# Antibody Fv variants against a RelE/ParE family toxin

The target is a type II toxin-antitoxin system RelE/ParE family toxin.

Target sequence: MFNVITHPAALNELIELPDNLRGRMARLIERLEQEGNKMKMPHSRVIGGGLFELRVGDKNIARTLYAYATGNEIYLLHAFVKKTQKTPTKAIEIARMRLKEMK

Starting design, with each chain numbered sequentially: VH: QITLKESGPTLVKPTQTLTLTCTFSGFSLATSFGSTSWIRQPPGKALEWLASIAILDLKFYNPSLKSRLTVTKDTSKNQVVLTMTNMDPVDTATYYCARTVPIEGDYWGQGTLVTVSS VL: DIQMTQSPSSLSTSVGDRVTITCRASQDIYKDLAWYQQKPGKAPKLLIYDADKLQSGVASRFSGSGSGTDFTFTISSLQPEDVATYFCQQQDDSEQTFGQGTKLEIK

This is the structural model for those sequences.
Amino acid sequence: MFNVITHPAALNELIELPDNLRGRMARLIERLEQEGNKMKMPHSRVIGGGLFELRVGDKNIARTLYAYATGNEIYLLHAFVKKTQKTPTKAIEIARMRLKEMK
Amino acid sequence: QITLKESGPTLVKPTQTLTLTCTFSGFSLATSFGSTSWIRQPPGKALEWLASIAILDLKFYNPSLKSRLTVTKDTSKNQVVLTMTNMDPVDTATYYCARTVPIEGDYWGQGTLVTVSS
Amino acid sequence: DIQMTQSPSSLSTSVGDRVTITCRASQDIYKDLAWYQQKPGKAPKLLIYDADKLQSGVASRFSGSGSGTDFTFTISSLQPEDVATYFCQQQDDSEQTFGQGTKLEIK
């Protein structure tokens, strides 16, 4: 069991996702809270540098970048929609900046 | 041993606002995961999803009913509350609350019949 | 809005027979689909989640398959206690649309 803590900017990004992607992402975050590090592909991917990615959909893809912290905490850092499988370098930079803000 | 119970009025007049409360036992909404949904079923008809409140207080509403629905969570009372405005006889149904916990499954209340008539 | 079209609307068959119920989504929902059983006067019971995963405590004669828009629910050998109405449900938190139901009876 993990405690999910959301950066304020990431919460706004989750709220603004298109409705169907937002619903699927919310359910996946609920699974992450329960499963934590047991969650694997296709639902979770390792980005590196302590970052992980939740993955929603085969088309019109939504992503949430997250990291583990002490005390069984998970920080949600950046949510976004992308059209390709590759995670943008800018999204990774945003997530790492926000992770430092939450520490 | 997780249980859910719907409570509220069983008879409502047209145009009135319905307030239904789902009370949880056997766990705490403050420290528990999953989502809570309200679903209704008119007599002899299909189930119709109304609203959900999920992780991070993310709220979702049936698009055809969205202007009439509000779902809220009160963790201090271990309750989820549905409000539905401008009730009409076509809204007569059994109303269920349900809690979905990924991987563990879901939990349903017994349902409460709400009749809307003059 | 995602519409879920379930077929057939009713089915009458014999104990031991294989039962097949289908559900079609109006748009691609990947595997975000559940199957429920509902007996008269009772709340629905989850049987299958994520299209093809058996819920804990559910008999192995129940199964599901499919992805995208076309989904199938199967009872491999019908038992008397399986008389119920069966519903498919699209499983995301934004639009939990249910099929119309299939009433299953024994001849």

All structures and binding outcomes here are computed predictions, and none comes from an assay.

## The VH CDR2 contacts

Step 1 mutates VH L to V at position 56, L to G at 58 and V to P at 101, plus VL D to E at 50. I read the prediction as a large loss for binding. In the starting baseline, VH L56 rests on target T6 and L11, VH L58 meets target I15, and VL D50 pairs with target R31. The variant has no reliable pose, so lost hydrophobic packing is only a possible cause.

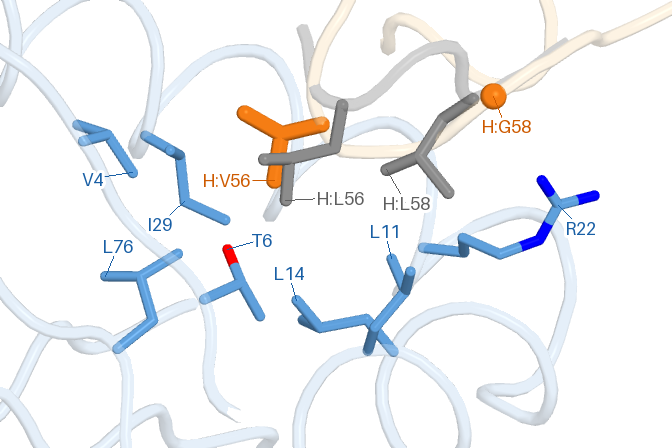
VH L to V at position 56 and L to G at 58 are overlaid on the earlier pose, with old side chains gray, new ones orange and target residues, including T6, L11 and L14, blue. In every panel, a dashed line is a polar contact in that particular model; the description keeps to bonds found in a majority of the models.

Step 2 mutates VH A to H at position 54, L to D at 58, K to Q at 59 and V to T at 101. Relative to the baseline, this is predicted to be very detrimental to binding. The model cannot place the variant confidently. Histidine may crowd target A26 and E30, and aspartate seems a poor partner for target I15.

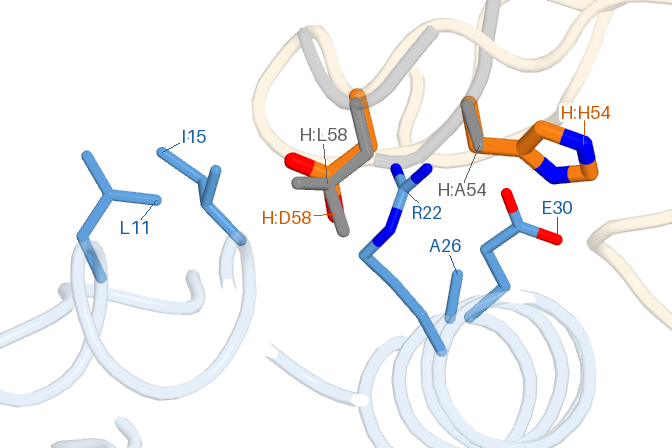
VH L to D at position 58 and A to H at 54 are overlaid on the earlier pose near target I15, A26 and E30.

## VL CDR3 and VH CDR1

Step 3 mutates VL D to Y at position 92. This makes the predicted interaction stronger than the baseline's, and it is carried forward. The aspartate only grazes target N20, G23 and R24, whereas tyrosine lies against R24, as aromatic rings often do with arginine. VL D93 also stops sitting near the like-charged target E30, which may help, although it loses target G23 and VH L56 loses target T6.

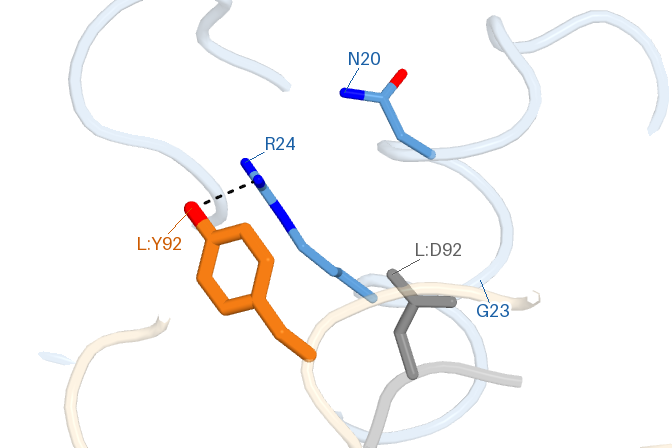
VL D to Y at position 92 is shown with target N20, G23 and R24.

Step 4 mutates VL D to F at position 93. We'd expect binding to be much weaker than the baseline's. Phenylalanine gains packing against target N20, but the pose shifts and VH P102 loses target R31. The ring apparently fits only by disturbing the wider interface.

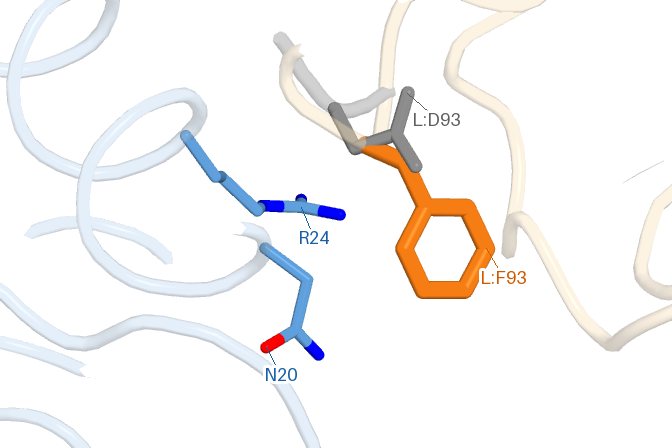
VL D to F at position 93 is shown with target N20 and R24.

Step 5 mutates VH F to N at position 33. As I see the prediction, this is a non-event for binding, and the baseline stays. Packing against target M1 and E33 gives way to a hydrogen bond with E33, seemingly an even trade.

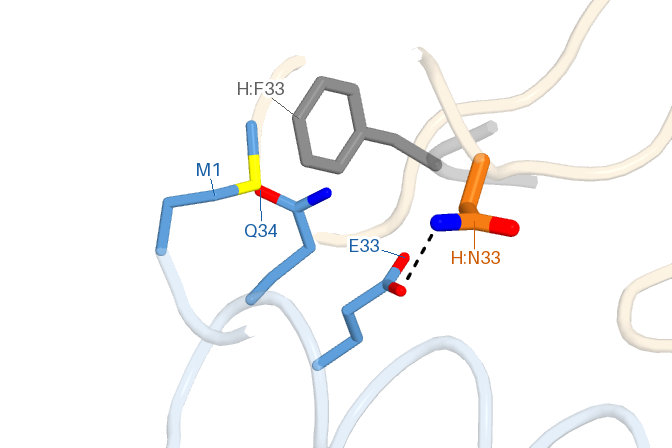
VH F to N at position 33 is shown with target M1, E33 and Q34.

## Loops around the target's R24 helix

Step 6 mutates VH S to T at position 32, G to L at 34 and L to G at 58, plus VL S to G at 94. The model suggests this is highly detrimental to binding relative to the baseline. No dependable pose emerges. Leucine may lack room beside target E30, and VH G58 has no side chain to offer target I15.

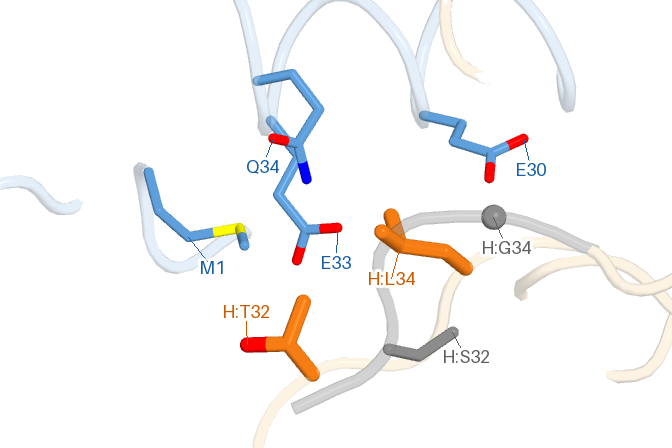
VH G to L at position 34 and S to T at 32 appear with target E30 and E33.

Step 7 mutates VH A to G at position 54 and V to K at 101, plus VL D to K at 50 and Y to L at 92. The predicted interaction is neither stronger nor weaker, so the baseline stands. VL K50 replaces a salt bridge to target R31 with a like-charge approach, and VH I55 loses target E33. New packing of VH K101 against target Q34 may compensate, while VL L92 still covers target R24.

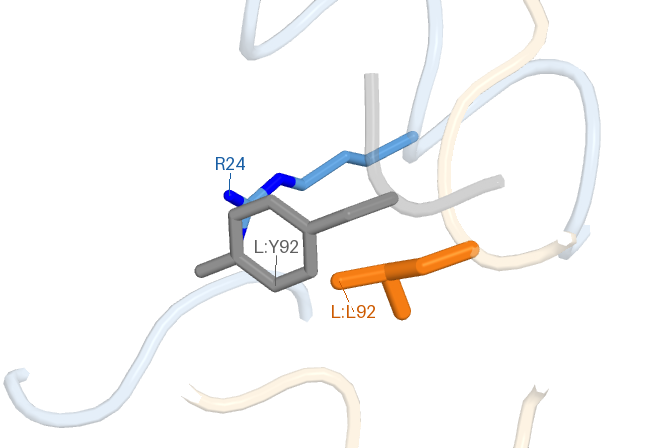
VL Y to L at position 92 appears with target R24.

Step 8 mutates VH A to S at position 54, L to Y at 58 and E to T at 104, plus VL Y to R at 92. We'd expect far weaker binding than the baseline's. With the pose uncertain, I can only suggest that VL R92 repels target R24 or that VH Y58 is too bulky beside target I15.

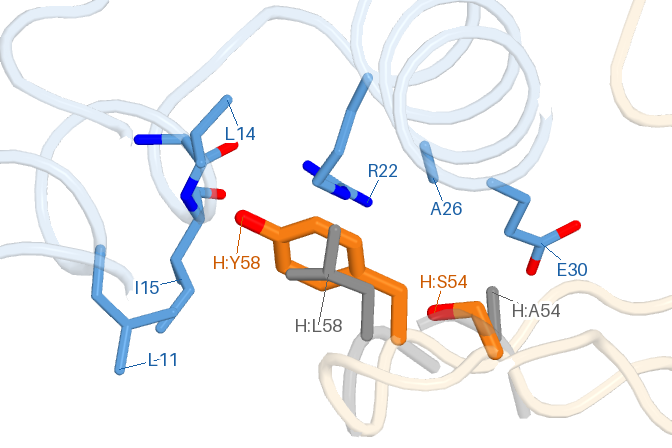
VH L to Y at position 58 and A to S at 54 appear with target I15, A26 and E30.

Step 9 mutates VL Y to S at position 92. I take this as a predicted non-event for binding, and tyrosine stays. Serine hydrogen-bonds to target R24 instead of packing against it, and VL D93 regains target G23. The ring therefore seems replaceable by another way of engaging that arginine.

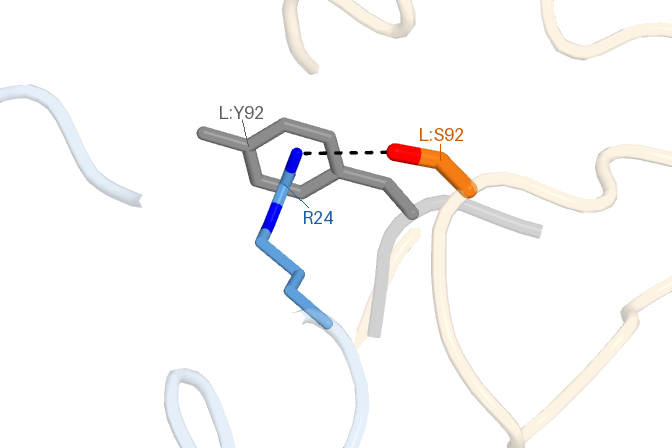
VL Y to S at position 92 appears with target R24.

Step 10 mutates VH L to V at position 58 and F to Q at 60, plus VL Q to W at 91 and Y to Q at 92. Against the baseline, this is predicted to be severely detrimental to binding. In the baseline, VH F60 covers target R22, G23 and A26, and VL Q91 packs against target R27 and forms a backbone hydrogen bond with it. Disturbing either site could matter, but there is no trustworthy pose to check.

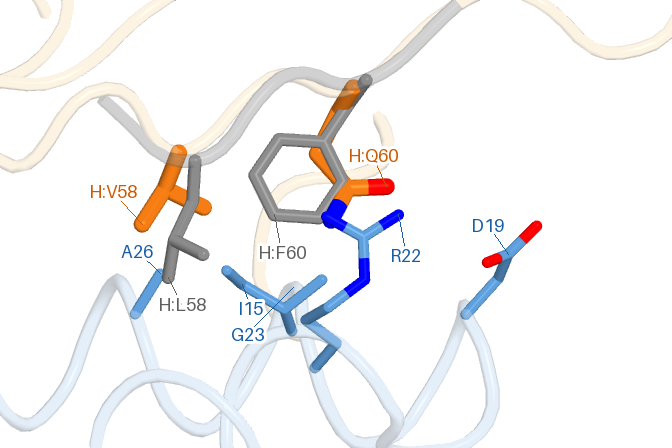
VH F to Q at position 60 and L to V at 58 are overlaid on the earlier pose near target I15, R22, G23 and A26.

Step 11 mutates VH F to W at position 60 and P to T at 102, plus VL D to W at 50 and Q to K at 96. This makes the modelled interaction much weaker than the baseline's. The variant's placement is unresolved. VH P102 and VL D50, both partners of target R31, are replaced, and tryptophan may overfill the site at target G23.

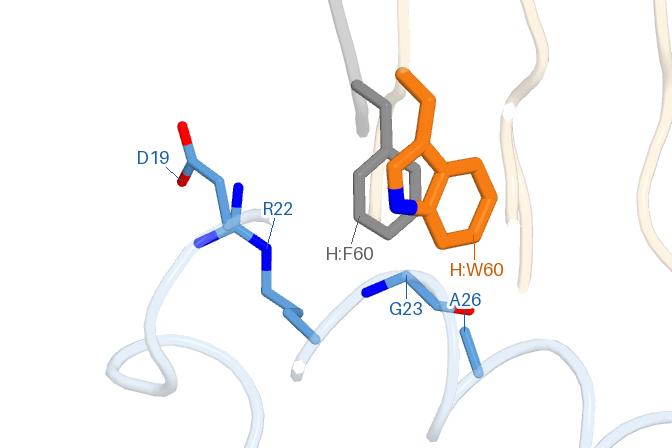
VH F to W at position 60 appears with target R22, G23 and A26.

Step 12 mutates VH I to L at position 55. We'd expect weaker binding than the baseline's. Leucine keeps target A26 and I29 but loses the packing with E30 and E33 and the backbone hydrogen bond to E30. VH F33 also trades target M1 for V4 and gains a backbone hydrogen bond to target E33. Isoleucine's shape may seat the loop better against the helix.

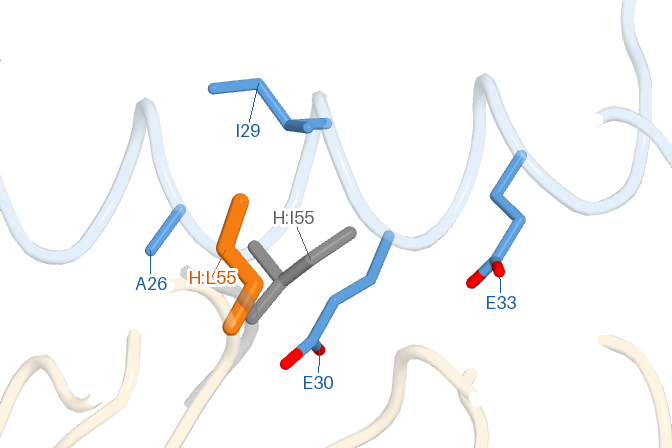
VH I to L at position 55 appears with target A26, I29, E30 and E33.

Step 13 mutates VH F to G at position 33, I to L at 55 and L to M at 58, plus VL Y to L at 92. To my eye, predicted binding is essentially unchanged, and the baseline stays. VH G33 only brushes target M1 and E33, VH L55 meets target I29 and E30, and VL L92 keeps target R24. VH M58 reaches target L14 and R22 instead of I15, and VL D32 gains a hydrogen bond to target H43. These gains may offset the cost of VH L55.

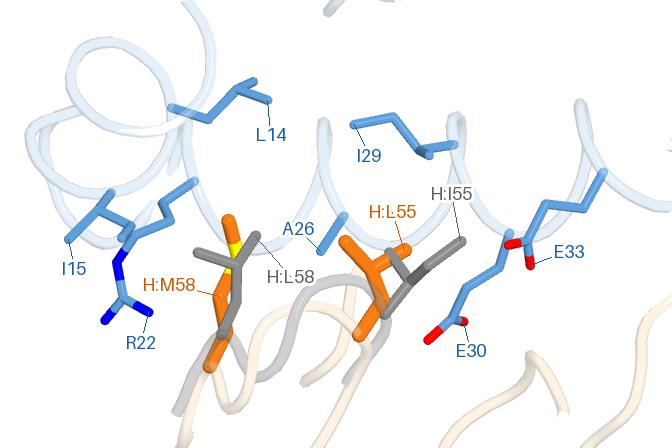
VH I to L at position 55 and L to M at 58 appear with target L14, R22, I29 and E30.

## The CDR1 and CDR3 flanks

Step 14 mutates VH F to W at position 33 and K to Q at 59, plus VL Y to M at 30 and E to R at 95. This set is predicted to be highly beneficial for binding, and it becomes the baseline. VH W33 keeps target M1 and E33, and VH Q59 keeps the backbone hydrogen bond to target R22. VL M30 adds target P42 to its contact with H43, and VL D93 picks up target G23. Where VL E95 has no stable partner, arginine lies against target D19 and N20. A positive charge plausibly suits that aspartate, though no mutation is isolated here.

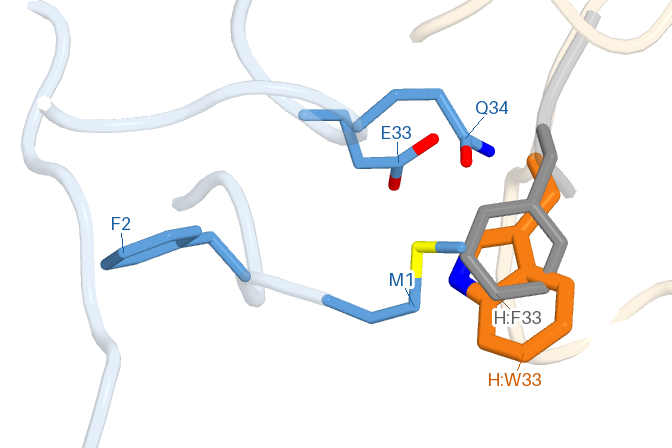
VH F to W at position 33 is drawn with target M1, F2, E33 and Q34.

Step 15 mutates VH W to N at position 33, L to M at 58 and E to S at 104, plus VL M to Y at 30. Together they make the predicted interaction stronger than the baseline's, and all are carried forward. VH N33 gives up target M1 but hydrogen-bonds to target E33, VH S104 hydrogen-bonds to target Q34, and VH M58 moves from target I15 to L14. VL Y30 keeps target P42 and H43, while VL R95 loses target D19. The added hydrogen bonds may contribute to the gain.

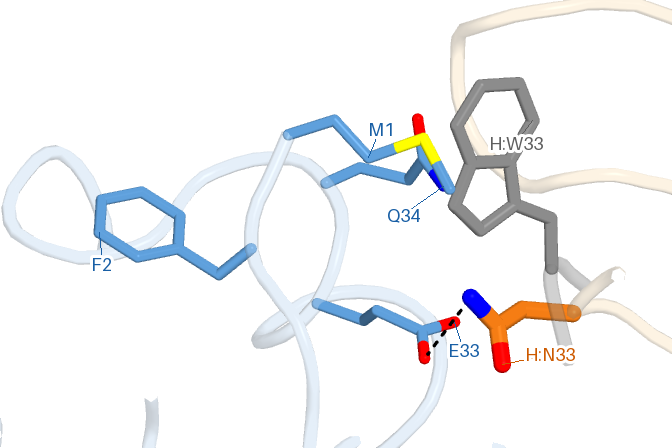
VH W to N at position 33 is drawn with target M1, E33 and Q34.

Step 16 mutates VL R to P at position 95. We'd expect binding to be far weaker than the baseline's. Contact with target N20 disappears, VL Y30 leaves target P42 and H43, and VL D32 loses its salt bridge to target R24. That arginine gains bonds to VL Y92 and D93 instead. Proline's constrained backbone may reshape the loop and unsettle its neighbors.

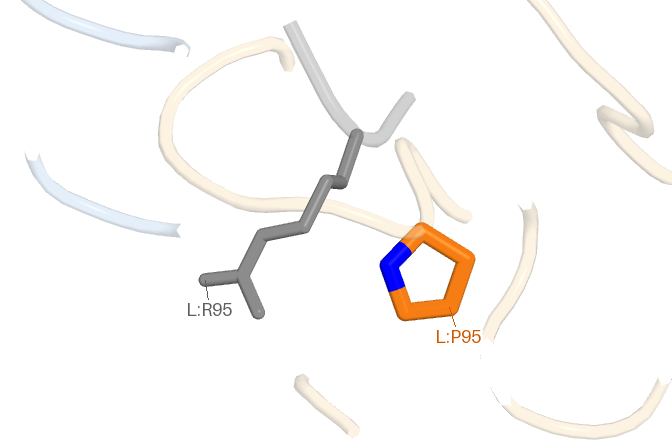
VL R to P at position 95 is drawn with the old binder overlaid on the new pose and no target residue near enough to show.

Step 17 mutates VH I to V at position 55 and F to L at 60, plus VL R to K at 95 and Q to Y at 96. The way I see it, this is a large predicted loss against the baseline. VH V55 loses target E30, VH L60 keeps only target G23, and VL K95 fails to hold target N20. New packing of VL Y96 against target R27 apparently cannot make up for the smaller side chains.

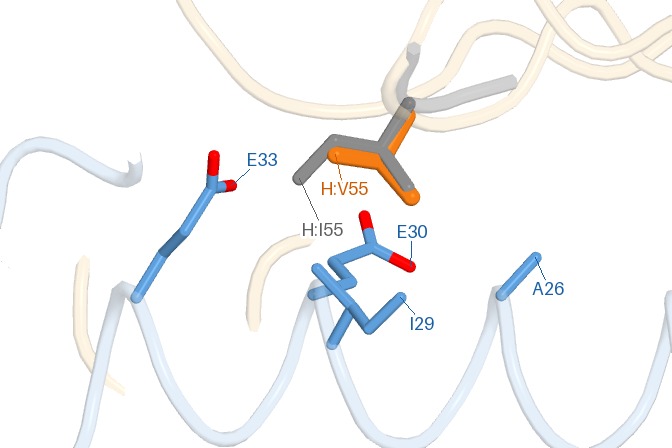
VH I to V at position 55 is drawn with target A26, I29 and E30.

Step 18 mutates VH N to G at position 33, I to G at 103 and S to P at 104, plus VL Y to L at 92. This is predicted to be neutral for binding, so the baseline stands. VH G33 hydrogen-bonds to target E33 through its backbone, and VL L92 still packs against target R24. VH G103 and P104 lose target E35 and Q34, respectively. Those contacts may be dispensable, or offset as VL D32 switches from target R24 to R31 and VL Q27 bonds to target R24.

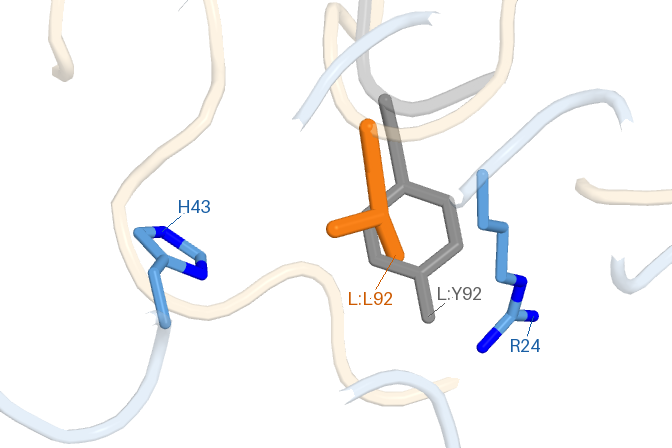
VL Y to L at position 92 is drawn with target R24 and H43.

## The whole interface

The best design is the step 15 variant, predicted to bind far better than the start. It differs by VH N33, M58, Q59 and S104 and VL Y92 and R95.

Its sequence is: VH: QITLKESGPTLVKPTQTLTLTCTFSGFSLATSNGSTSWIRQPPGKALEWLASIAILDMQFYNPSLKSRLTVTKDTSKNQVVLTMTNMDPVDTATYYCARTVPISGDYWGQGTLVTVSS VL: DIQMTQSPSSLSTSVGDRVTITCRASQDIYKDLAWYQQKPGKAPKLLIYDADKLQSGVASRFSGSGSGTDFTFTISSLQPEDVATYFCQQQYDSRQTFGQGTKLEIK

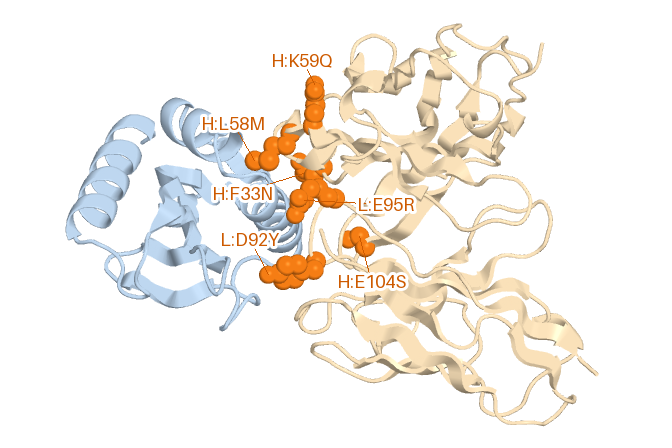
The final complex shows the target in pale blue and the binder in pale orange, with side chains that differ from the start as orange spheres.

The predictions favor a hydrophobic VH CDR2, with I55 against target A26, I29 and E30, F60 over target R22, G23 and A26, and L56 on target L11. At VH 58 they favor leucine or methionine. Every other substitution there, and every one at VH 60, accompanies a large predicted loss, though always alongside other mutations.

Around this core, they favor VL R95 beside target N20, and a VL 92 side chain that engages target R24, such as tyrosine or serine. In the best design, VL D32 and D50 pair with target R24 and R31, VL Y30 covers target P42 and H43, and VH P102 rests on target E30 and R31. VH 33 appears tolerant, accepting either an aromatic ring or a hydrogen-bond partner for target E33.

The clearest things to avoid, each predicted to weaken binding on its own, are proline at VL 95, phenylalanine at VL 93 and, less severely, leucine at VH 55.